Editing an antibody against a bacterial DUF2283 protein

The target is a bacterial DUF2283 domain-containing protein: MTPTVKYRSEDNAAYIRLSQQKIVDSAEVAPDVVFDYDAEGRIVGIELLDARRQLSPELLVEAA

The starting antibody Fv, with its heavy chain (HC) and light chain (LC) each numbered sequentially, is: VH: EVQLVQSGAEVKKPGESLKISCKGSGYDFNKYTIGWVRQMPGKGLEWMGIIGLLENYIRYSPSFQGQVTISADKSITTAYLQWSSLKASDTAMYYCARLWYDGDFSAFDLWGQGTLVTVSS VL: DIVMTQTPLSSPVTLGQPASISCRSSQSLLHILGFTNLSWLQQRPGQPPRLLIYEASNRFSGVPDRFSGSGAGTDFTLKISRVEAEDVGVYYCMQSFRVPFTFGGGTKVEIK

This is the structural model for those sequences.
């Protein structure tokens, strides 16, 4: 599948979805960066907290 | 009958090894993860780790990393919890539990009966 | 690690009266996608834990409707509308939102 980006401006948070699989666990791998995993340990998505600091304004406008 | 059946109670001495088992039946065991939970006598619940059974994906609680080994044999639908050298502080009830999913929701919906491990001289 | 704090530690209740148990997390359990992996477990004396509530407010199959969960974010509540003798035991909240998964300290419900 093609990766998608969702931005929630009210929370200053973005989600990059990489797989259709269900999220089984998640872990913060760096400050404000969380990986979500499926039951096989593969990355389903990436949670980006404090998204305005981490992503370009152009991407955030398109993802909103 | 959908169930998790654990191996029987164990009485051990410090320094001995131990491997306890959790066998799933009545459902597609390999599609789910199994978690291990410790309950020390008179205390609450502590999550020890999980194992994804198709690829043996394992995640440990930091408190238990290096203290136990979680493993599985998918051919006999069984998960394991293992100590190489038991300590008296390992005396506890140990539960296995299935992590169930509904959409993006998850919870431990199926629990084994528990395995009491007693470590004393 | 997400710390889960339960109150009260002990809840002695007259048979047929309500009980209310609070659980507070050290950080929000709300995922960006809108779900909350907060559950409530019951452990009757001498028995393994049993799932009561998942996703903060959904009763699991076979759980009586006197049990209800509510709350969002960091503050969650389990209520038993009319406590019965079979409800004696220890109740735990649990988050499966972030590894390591963590439990509250437990609330003992007993009949006085």
């Amino acid at each position: 599948m093609t990766p998608t980006v969702k931005y929630r401006s009210e929370d200053n948070a973005a989600y990059i979805r990489l797989s259709q699989q269900k999220i089984v666990d998640s872990a913060e791998v760096a400050p404000d960066v969380v990986f979500d995993y499926d039951a096989e340990g593969r990355i389903v998505g990436i949670e980006l907290l404090d998204a305005r600091r981490q992503l370009s304004p152009e991407l955030l406008v398109e993802a909103a | 009958e959908v169930q998790l059946v654990q191996s029987g109670a164990e009485v051990k001495k410090p320094g001995e090894s131990l491997k306890i088992s959790c066998k799933g039946s009545g459902y597609d065991f390999n599609k789910y993860t199994i978690g291990w939970v410790r309950q020390m006598p008179g205390k609450g619940l502590e999550w020890m780790g999980i194992i994804g059974l198709l690829e043996n994906y394992i995640r440990y609680s930091p408190s238990f990393q290096g203290q136990v080994t979680i493993s599985a044999d998918k051919s006999i639908t069984t998960a394991y919890l293992q100590w190489s050298s038991l300590k008296a502080s390992d005396t506890a009830m140990y539960y296995c539990a299935r992590l169930w999913y509904d959409g993006d929701f998850s919870a431990f919906d199926l629990w084994g009966q528990g395995t009491l491990v007693t470590v004393s001289s | 690690d997400i710390v889960m704090t339960q109150t009260p530690l002990s809840s002695p209740v007259t048979l047929g009266q309500p009980a209310s148990i609070s659980c507070r997390s050290s950080q929000s359990l709300l995922h960006i996608l809108g779900f909350t992996n907060l559950s409530w477990l019951q452990q009757r004396p001498g028995q393994p834990p049993r799932l009561l509530i998942y996703e903060a407010s959904n009763r699991f199959s076979g759980v009586p409707d006197r049990f209800s969960g509510s709350g969002a974010g960091t503050d969650f509540t389990l209520k038993i509308s009319r406590v019965e003798a079979e409800d004696v035991g220890v109740y735990y909240c649990m988050q499966s939102f972030r590894v390591p998964f963590t439990f509250g300290g437990g609330t003992k419900v007993e009949i006085k």

All structures and binding effects described here are predicted by computer rather than measured in a laboratory.

Q: The first trial pairs LC F97Y with LC F101P in CDR-L3. The backbone of F97 hydrogen-bonds to target S26, while F101 only grazes target V24. What do the two edits do?

A: Predicted binding stays about the same, so the starting design remains the parent sequence, the best so far and the base for the next edit. Y97 hydrogen-bonds to target E47 instead of S26, and P101 has no lasting contact. One bond may simply offset the other.

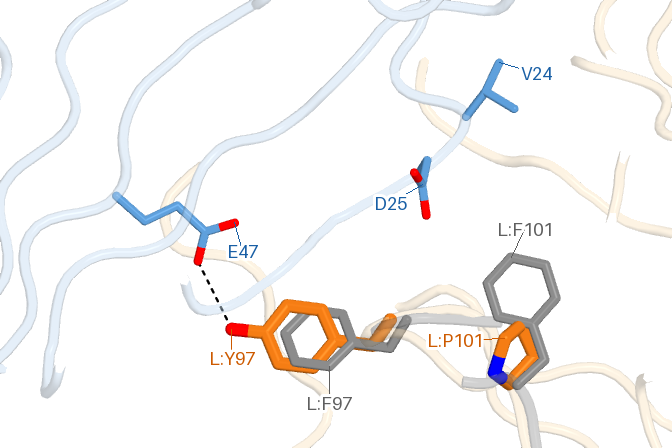
LC F97Y and F101P near target V24, D25 and E47, with old side chains in gray, new ones in orange and target residues in blue. Here and below, any dashes link polar atoms that lie close in one sampled model; the description keeps to bonds found in a majority of the models.

Q: In CDR-H2, HC G52 lightly brushes target A39, and HC R59 forms a salt bridge with target D25. What happens with G52K and R59K together?

A: Predicted binding is much weaker, and both edits are dropped. The variant cannot be placed reliably on the target, so its contacts are unknown. Lysine may be too bulky for the glycine's space, or meet D25 less well than arginine, but this trial cannot separate the two.

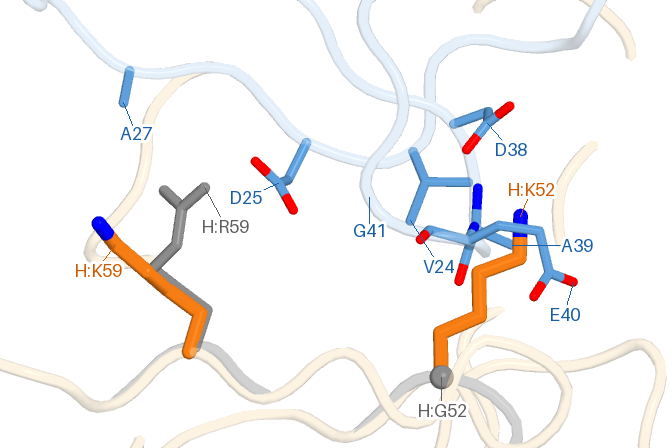
HC G52K and R59K laid onto the parent sequence's pose, with target V24, D25, A27 and D38 through G41.

Q: HC E55, also in CDR-H2, forms a salt bridge with target R42. It lies against the like-charged target E40 and makes a backbone hydrogen bond to it. How does E55Y fare?

A: The edit leaves predicted binding essentially unchanged and is not kept. Tyrosine retains the backbone bond and rests against E40 and R42, while HC Y57 loses its hydrogen bond to target D25. Relief from charge repulsion may balance the loss of that bond and the salt bridge.

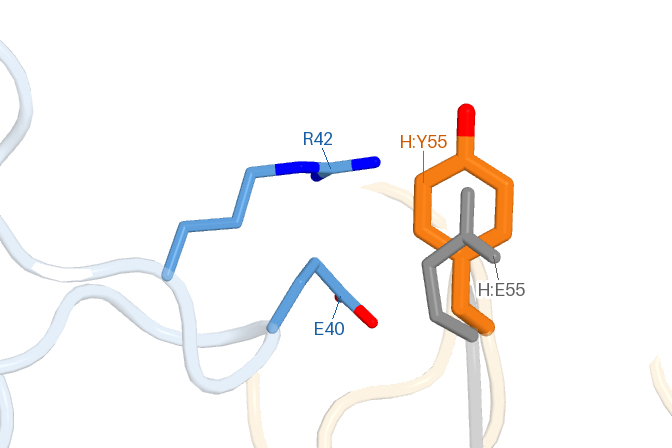
HC E55Y beside target E40 and R42.

Q: HC D104 in CDR-H3 makes only glancing contact with target R17 and I23. What follows when D104R reverses its charge?

A: It is predicted to weaken binding, so the parent sequence stands. No dependable bound structure emerges. One possible reason is that aspartate suits the neighborhood of positively charged R17, whereas another arginine is repelled.

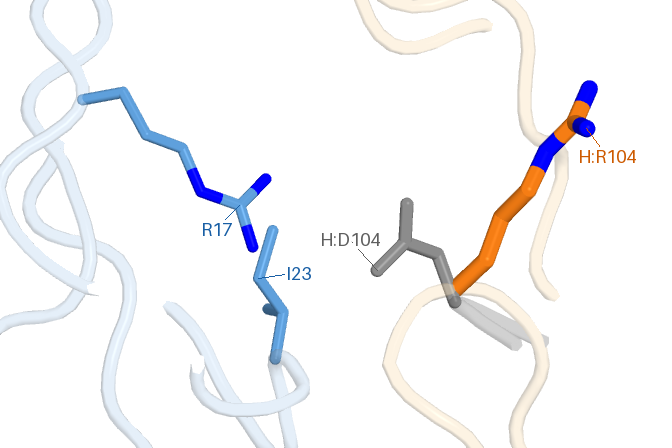
HC D104R laid onto the parent sequence's pose, near target R17 and I23.

Q: LC H31 in CDR-L1 sits against target Y15 and E47 and hydrogen-bonds to target D36 and E47. What is the effect of H31A?

A: Predicted binding becomes far weaker, and histidine stays. The variant's position on the target is uncertain. Alanine has neither a ring to lay against Y15 nor side-chain nitrogens to bond with the acids, so the edit probably removes an anchor.

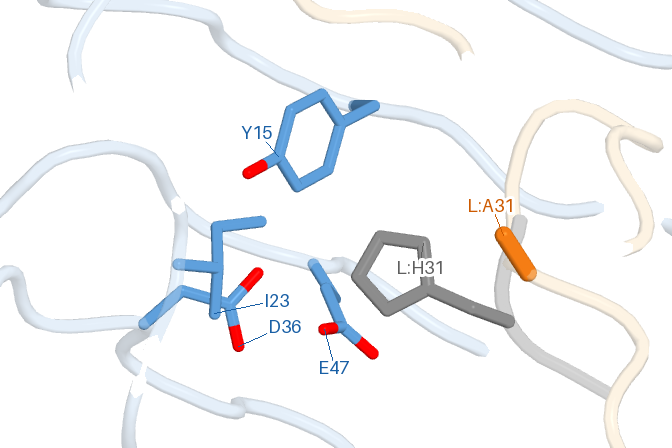
LC H31A with target Y15, I23, D36 and E47.

Q: LC V99 in CDR-L3 leans on target D25 and shares a backbone-to-backbone hydrogen bond with target S26. What does V99S change?

A: The edit is predicted to strengthen binding greatly, and it joins the parent sequence. Serine keeps the backbone bond and gives up the contact with D25. A branched, greasy valine may be a poor neighbor for that charged residue, while a small polar side chain may let the backbones pair more comfortably.

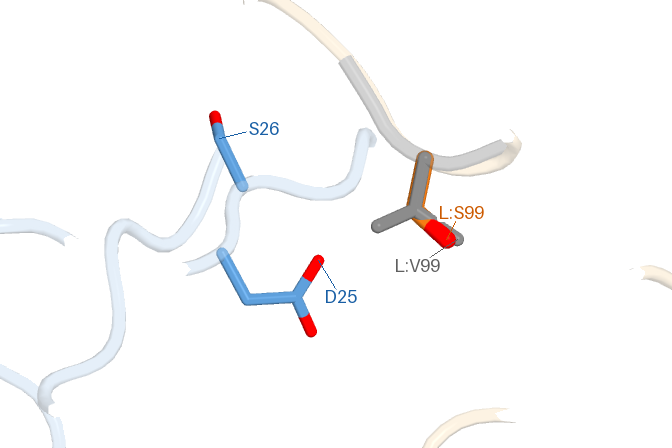
LC V99S next to target D25 and S26.

Q: Next door, LC R98 forms a salt bridge with target E47, hydrogen-bonds to target S26 and lies along S26 and V34. How does the uncharged R98M compare?

A: Its predicted binding is much weaker, and it is discarded. Methionine keeps only the contact with V34. A long nonpolar chain seems to replace arginine's stem but not the polar interactions of its tip.

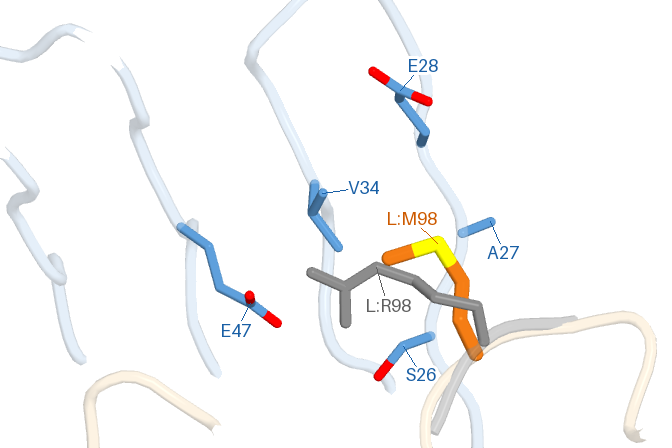
LC R98M among target S26, A27, E28, V34 and E47.

Q: HC E55 still has its salt bridge with target R42 and its backbone bond to target E40. What does a positive charge do here, in E55K?

A: Predicted binding is weaker, so glutamate remains. The antibody shifts, with K55 touching target Y37 and hydrogen-bonding to the backbone of target G41. HC L54 and Y57 leave E40, Y57 trades its packing against target D25 for A27, and HC T33 and L54 pick up D25. Since tyrosine gave up the salt bridge at no evident cost, repulsion between lysine and R42 is the likelier cause.

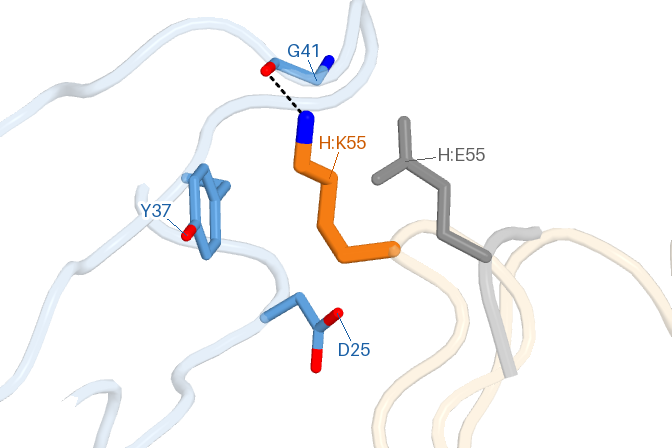
HC E55K with target D25, Y37 and G41, the old binder laid onto the new pose.

Q: LC F101 in CDR-L3 just skims target V24 and D25. What comes of F101R?

A: This trial gives stronger predicted binding, and the edit is carried forward with LC V99S. Arginine hydrogen-bonds to the backbone of V24, although HC Y57 no longer nestles against D25, nor LC R98 against target S26. A long hydrogen-bond donor probably makes better use of this strand's backbone than a phenyl ring can.

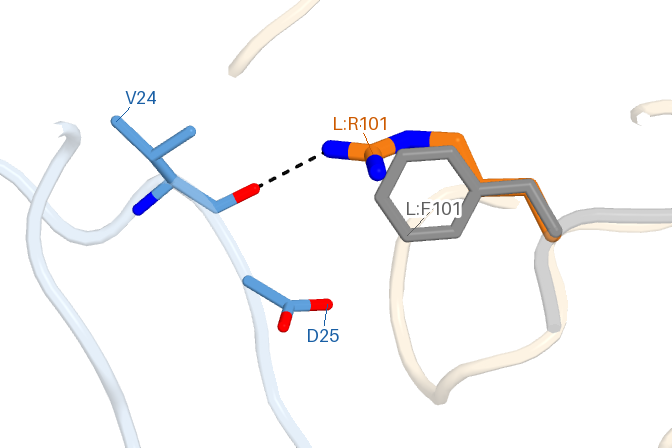
LC F101R alongside target V24 and D25.

Q: In this parent sequence, LC R98 bonds to target S26, touches V34 and pairs with E47. What happens with the shorter, polar side chain of R98N?

A: The edit is predicted to weaken binding sharply and is rejected. Asparagine scarcely reaches target S26 and E28. Elsewhere, HC L99 meets target V24 and LC R101 gains a salt bridge with target D25, while HC Y101 leaves target A39. Polarity without arginine's length and charge appears insufficient.

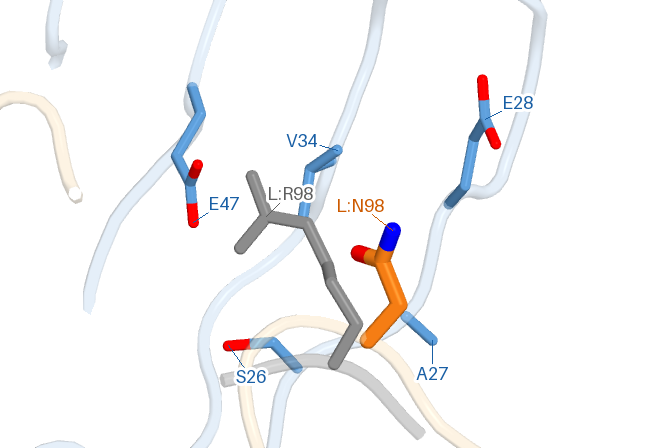
LC R98N with target S26, A27, E28, V34 and E47.

Q: LC S96 in CDR-L3 has no consistent contact with the target. What does adding a methyl group through S96T do?

A: Predicted binding is weaker, and serine is retained. Threonine also stays off the target. HC Y57 loses its hydrogen bond to target D25 and HC Y101 its contact with target A39, while HC L99 gains target V24 and LC R101 bridges to D25. The branched side chain may nudge neighboring loops, but these mixed changes do not clearly explain the result.

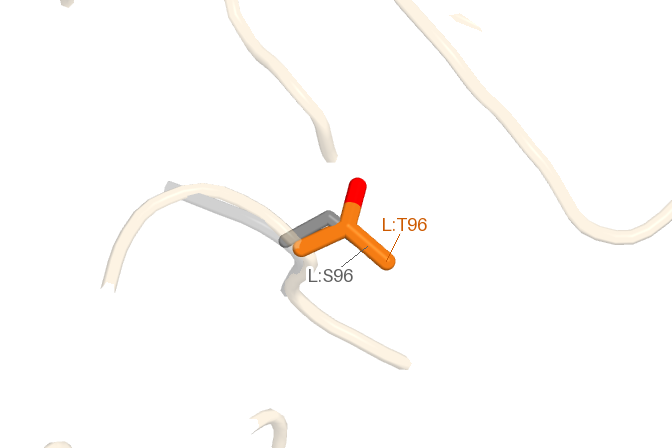
LC S96T, with no target residue near enough to show.

Q: Neither HC L53 in CDR-H2 nor LC A56 in CDR-L2 holds a contact with the target. How do HC L53P and LC A56V fare together?

A: The pair is predicted to strengthen binding, and both enter the parent sequence. Neither new residue engages the target directly. However, HC T33 now meets target V24 and A39, HC Y57 settles against target D25, and HC E55 no longer holds its charge close to target E40, though HC Y101 loses A39. Proline might stiffen its loop in a useful shape, or valine might improve internal packing. Neither edit can be credited alone.

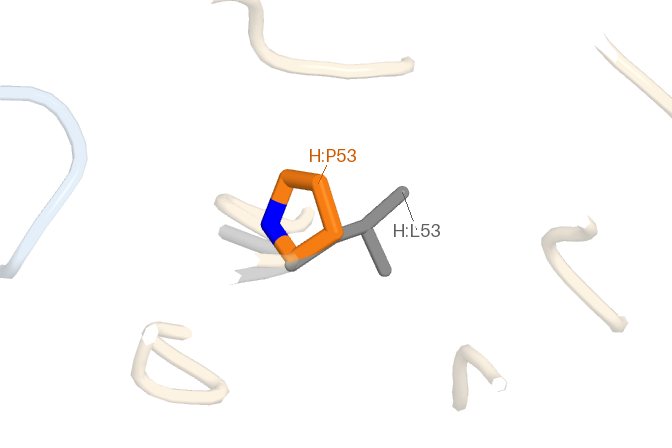
HC L53P, with no target residue within drawing range.

Q: LC R98 continues to engage target S26, V34 and E47. What is the result of R98K, which preserves the positive charge?

A: Predicted binding is weaker, so the parent sequence is unchanged. Lysine only brushes S26 and V34 and forms no salt bridge with E47, while HC I50 gains contact with target D25. Charge alone seems inadequate, probably because the site also needs arginine's reach and broad, flat tip.

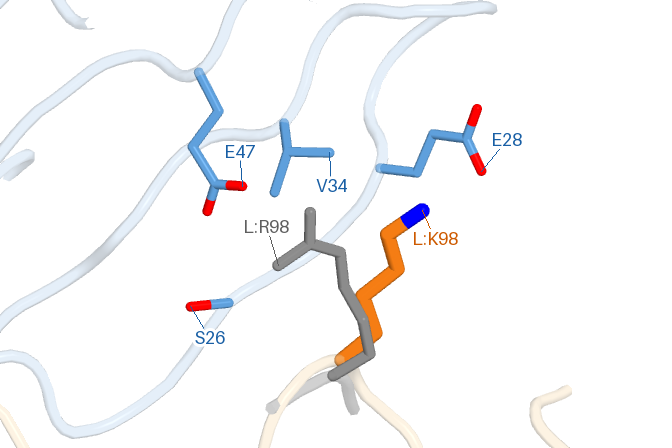
LC R98K near target S26, E28, V34 and E47.

Q: LC F97 now has only a faint contact with target S26. What does replacing its ring through F97L do?

A: There is little change in predicted binding, and the edit is not adopted. Leucine touches S26 just as lightly, suggesting that this side chain contributes little. Hydrogen bonds from the HC G103 backbone to target K22 and from LC R98 to S26 disappear, so these may be dispensable.

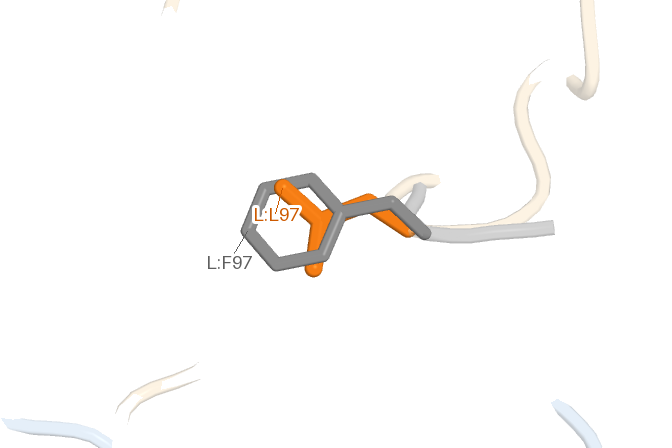
LC F97L, with no target residue close enough to appear.

Q: In the parent sequence, LC R98 has its bond to target S26, its contact with V34 and its salt bridge with E47. How does an aromatic ring perform there, in R98F?

A: It is predicted to weaken binding greatly, and arginine stays. Phenylalanine merely grazes S26 and E47. Closer contact between LC F97 and S26 and a salt bridge from LC R101 to target D25 do not compensate. Every replacement tried for R98 loses the E47 salt bridge, making that a likely shared cause.

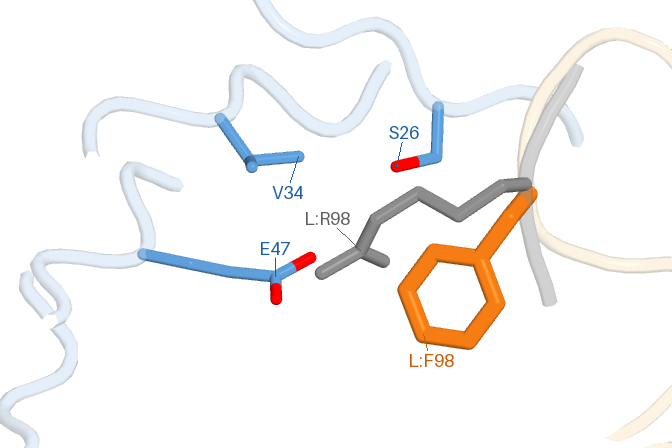
LC R98F beside target S26, V34 and E47.

The best design overall carries HC L53P with LC A56V, V99S and F101R, and its predicted binding is much stronger than that of the starting antibody. Its sequence is: VH: EVQLVQSGAEVKKPGESLKISCKGSGYDFNKYTIGWVRQMPGKGLEWMGIIGPLENYIRYSPSFQGQVTISADKSITTAYLQWSSLKASDTAMYYCARLWYDGDFSAFDLWGQGTLVTVSS VL: DIVMTQTPLSSPVTLGQPASISCRSSQSLLHILGFTNLSWLQQRPGQPPRLLIYEVSNRFSGVPDRFSGSGAGTDFTLKISRVEAEDVGVYYCMQSFRSPRTFGGGTKVEIK

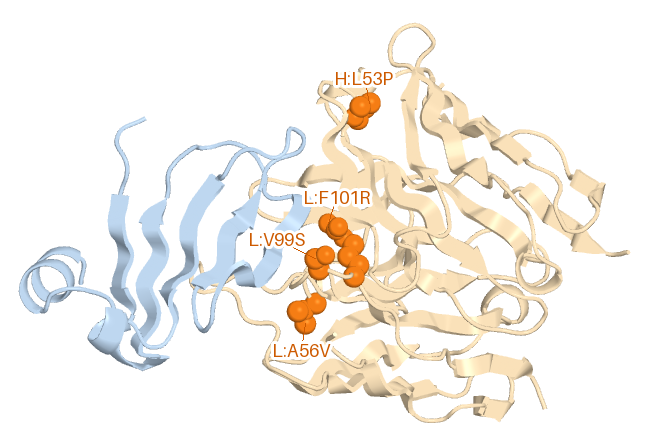
The whole final complex, with the target in pale blue, the antibody in pale orange and side chains that differ from the start as orange spheres.

The predictions favor a binder that meets the target's acidic strands with well-placed polar groups. The clearest preferences are arginine at LC 98, reaching target E47, and histidine at LC 31, bonding to target D36 and E47. Along the target strand from V24 to S26, they favor a small polar residue at LC 99 and a long hydrogen-bond donor at LC 101. HC P53 and LC V56 help as a pair, apparently indirectly.

In the final model, HC Y57 and R59 also hold target D25, LC I32, L33 and F35 cover the area around target Y15 and I23, and HC T33, L99 and Y101 gather at target V24, though none of these is tested alone. LC 97 tolerates other bulky residues, and HC 55 accepts glutamate or tyrosine. The predictions argue against replacing LC R98, trimming LC H31 to alanine, putting positive charge at HC 55 or 104 near the target's arginines, placing lysines at HC 52 and 59 together, and enlarging LC S96 to threonine.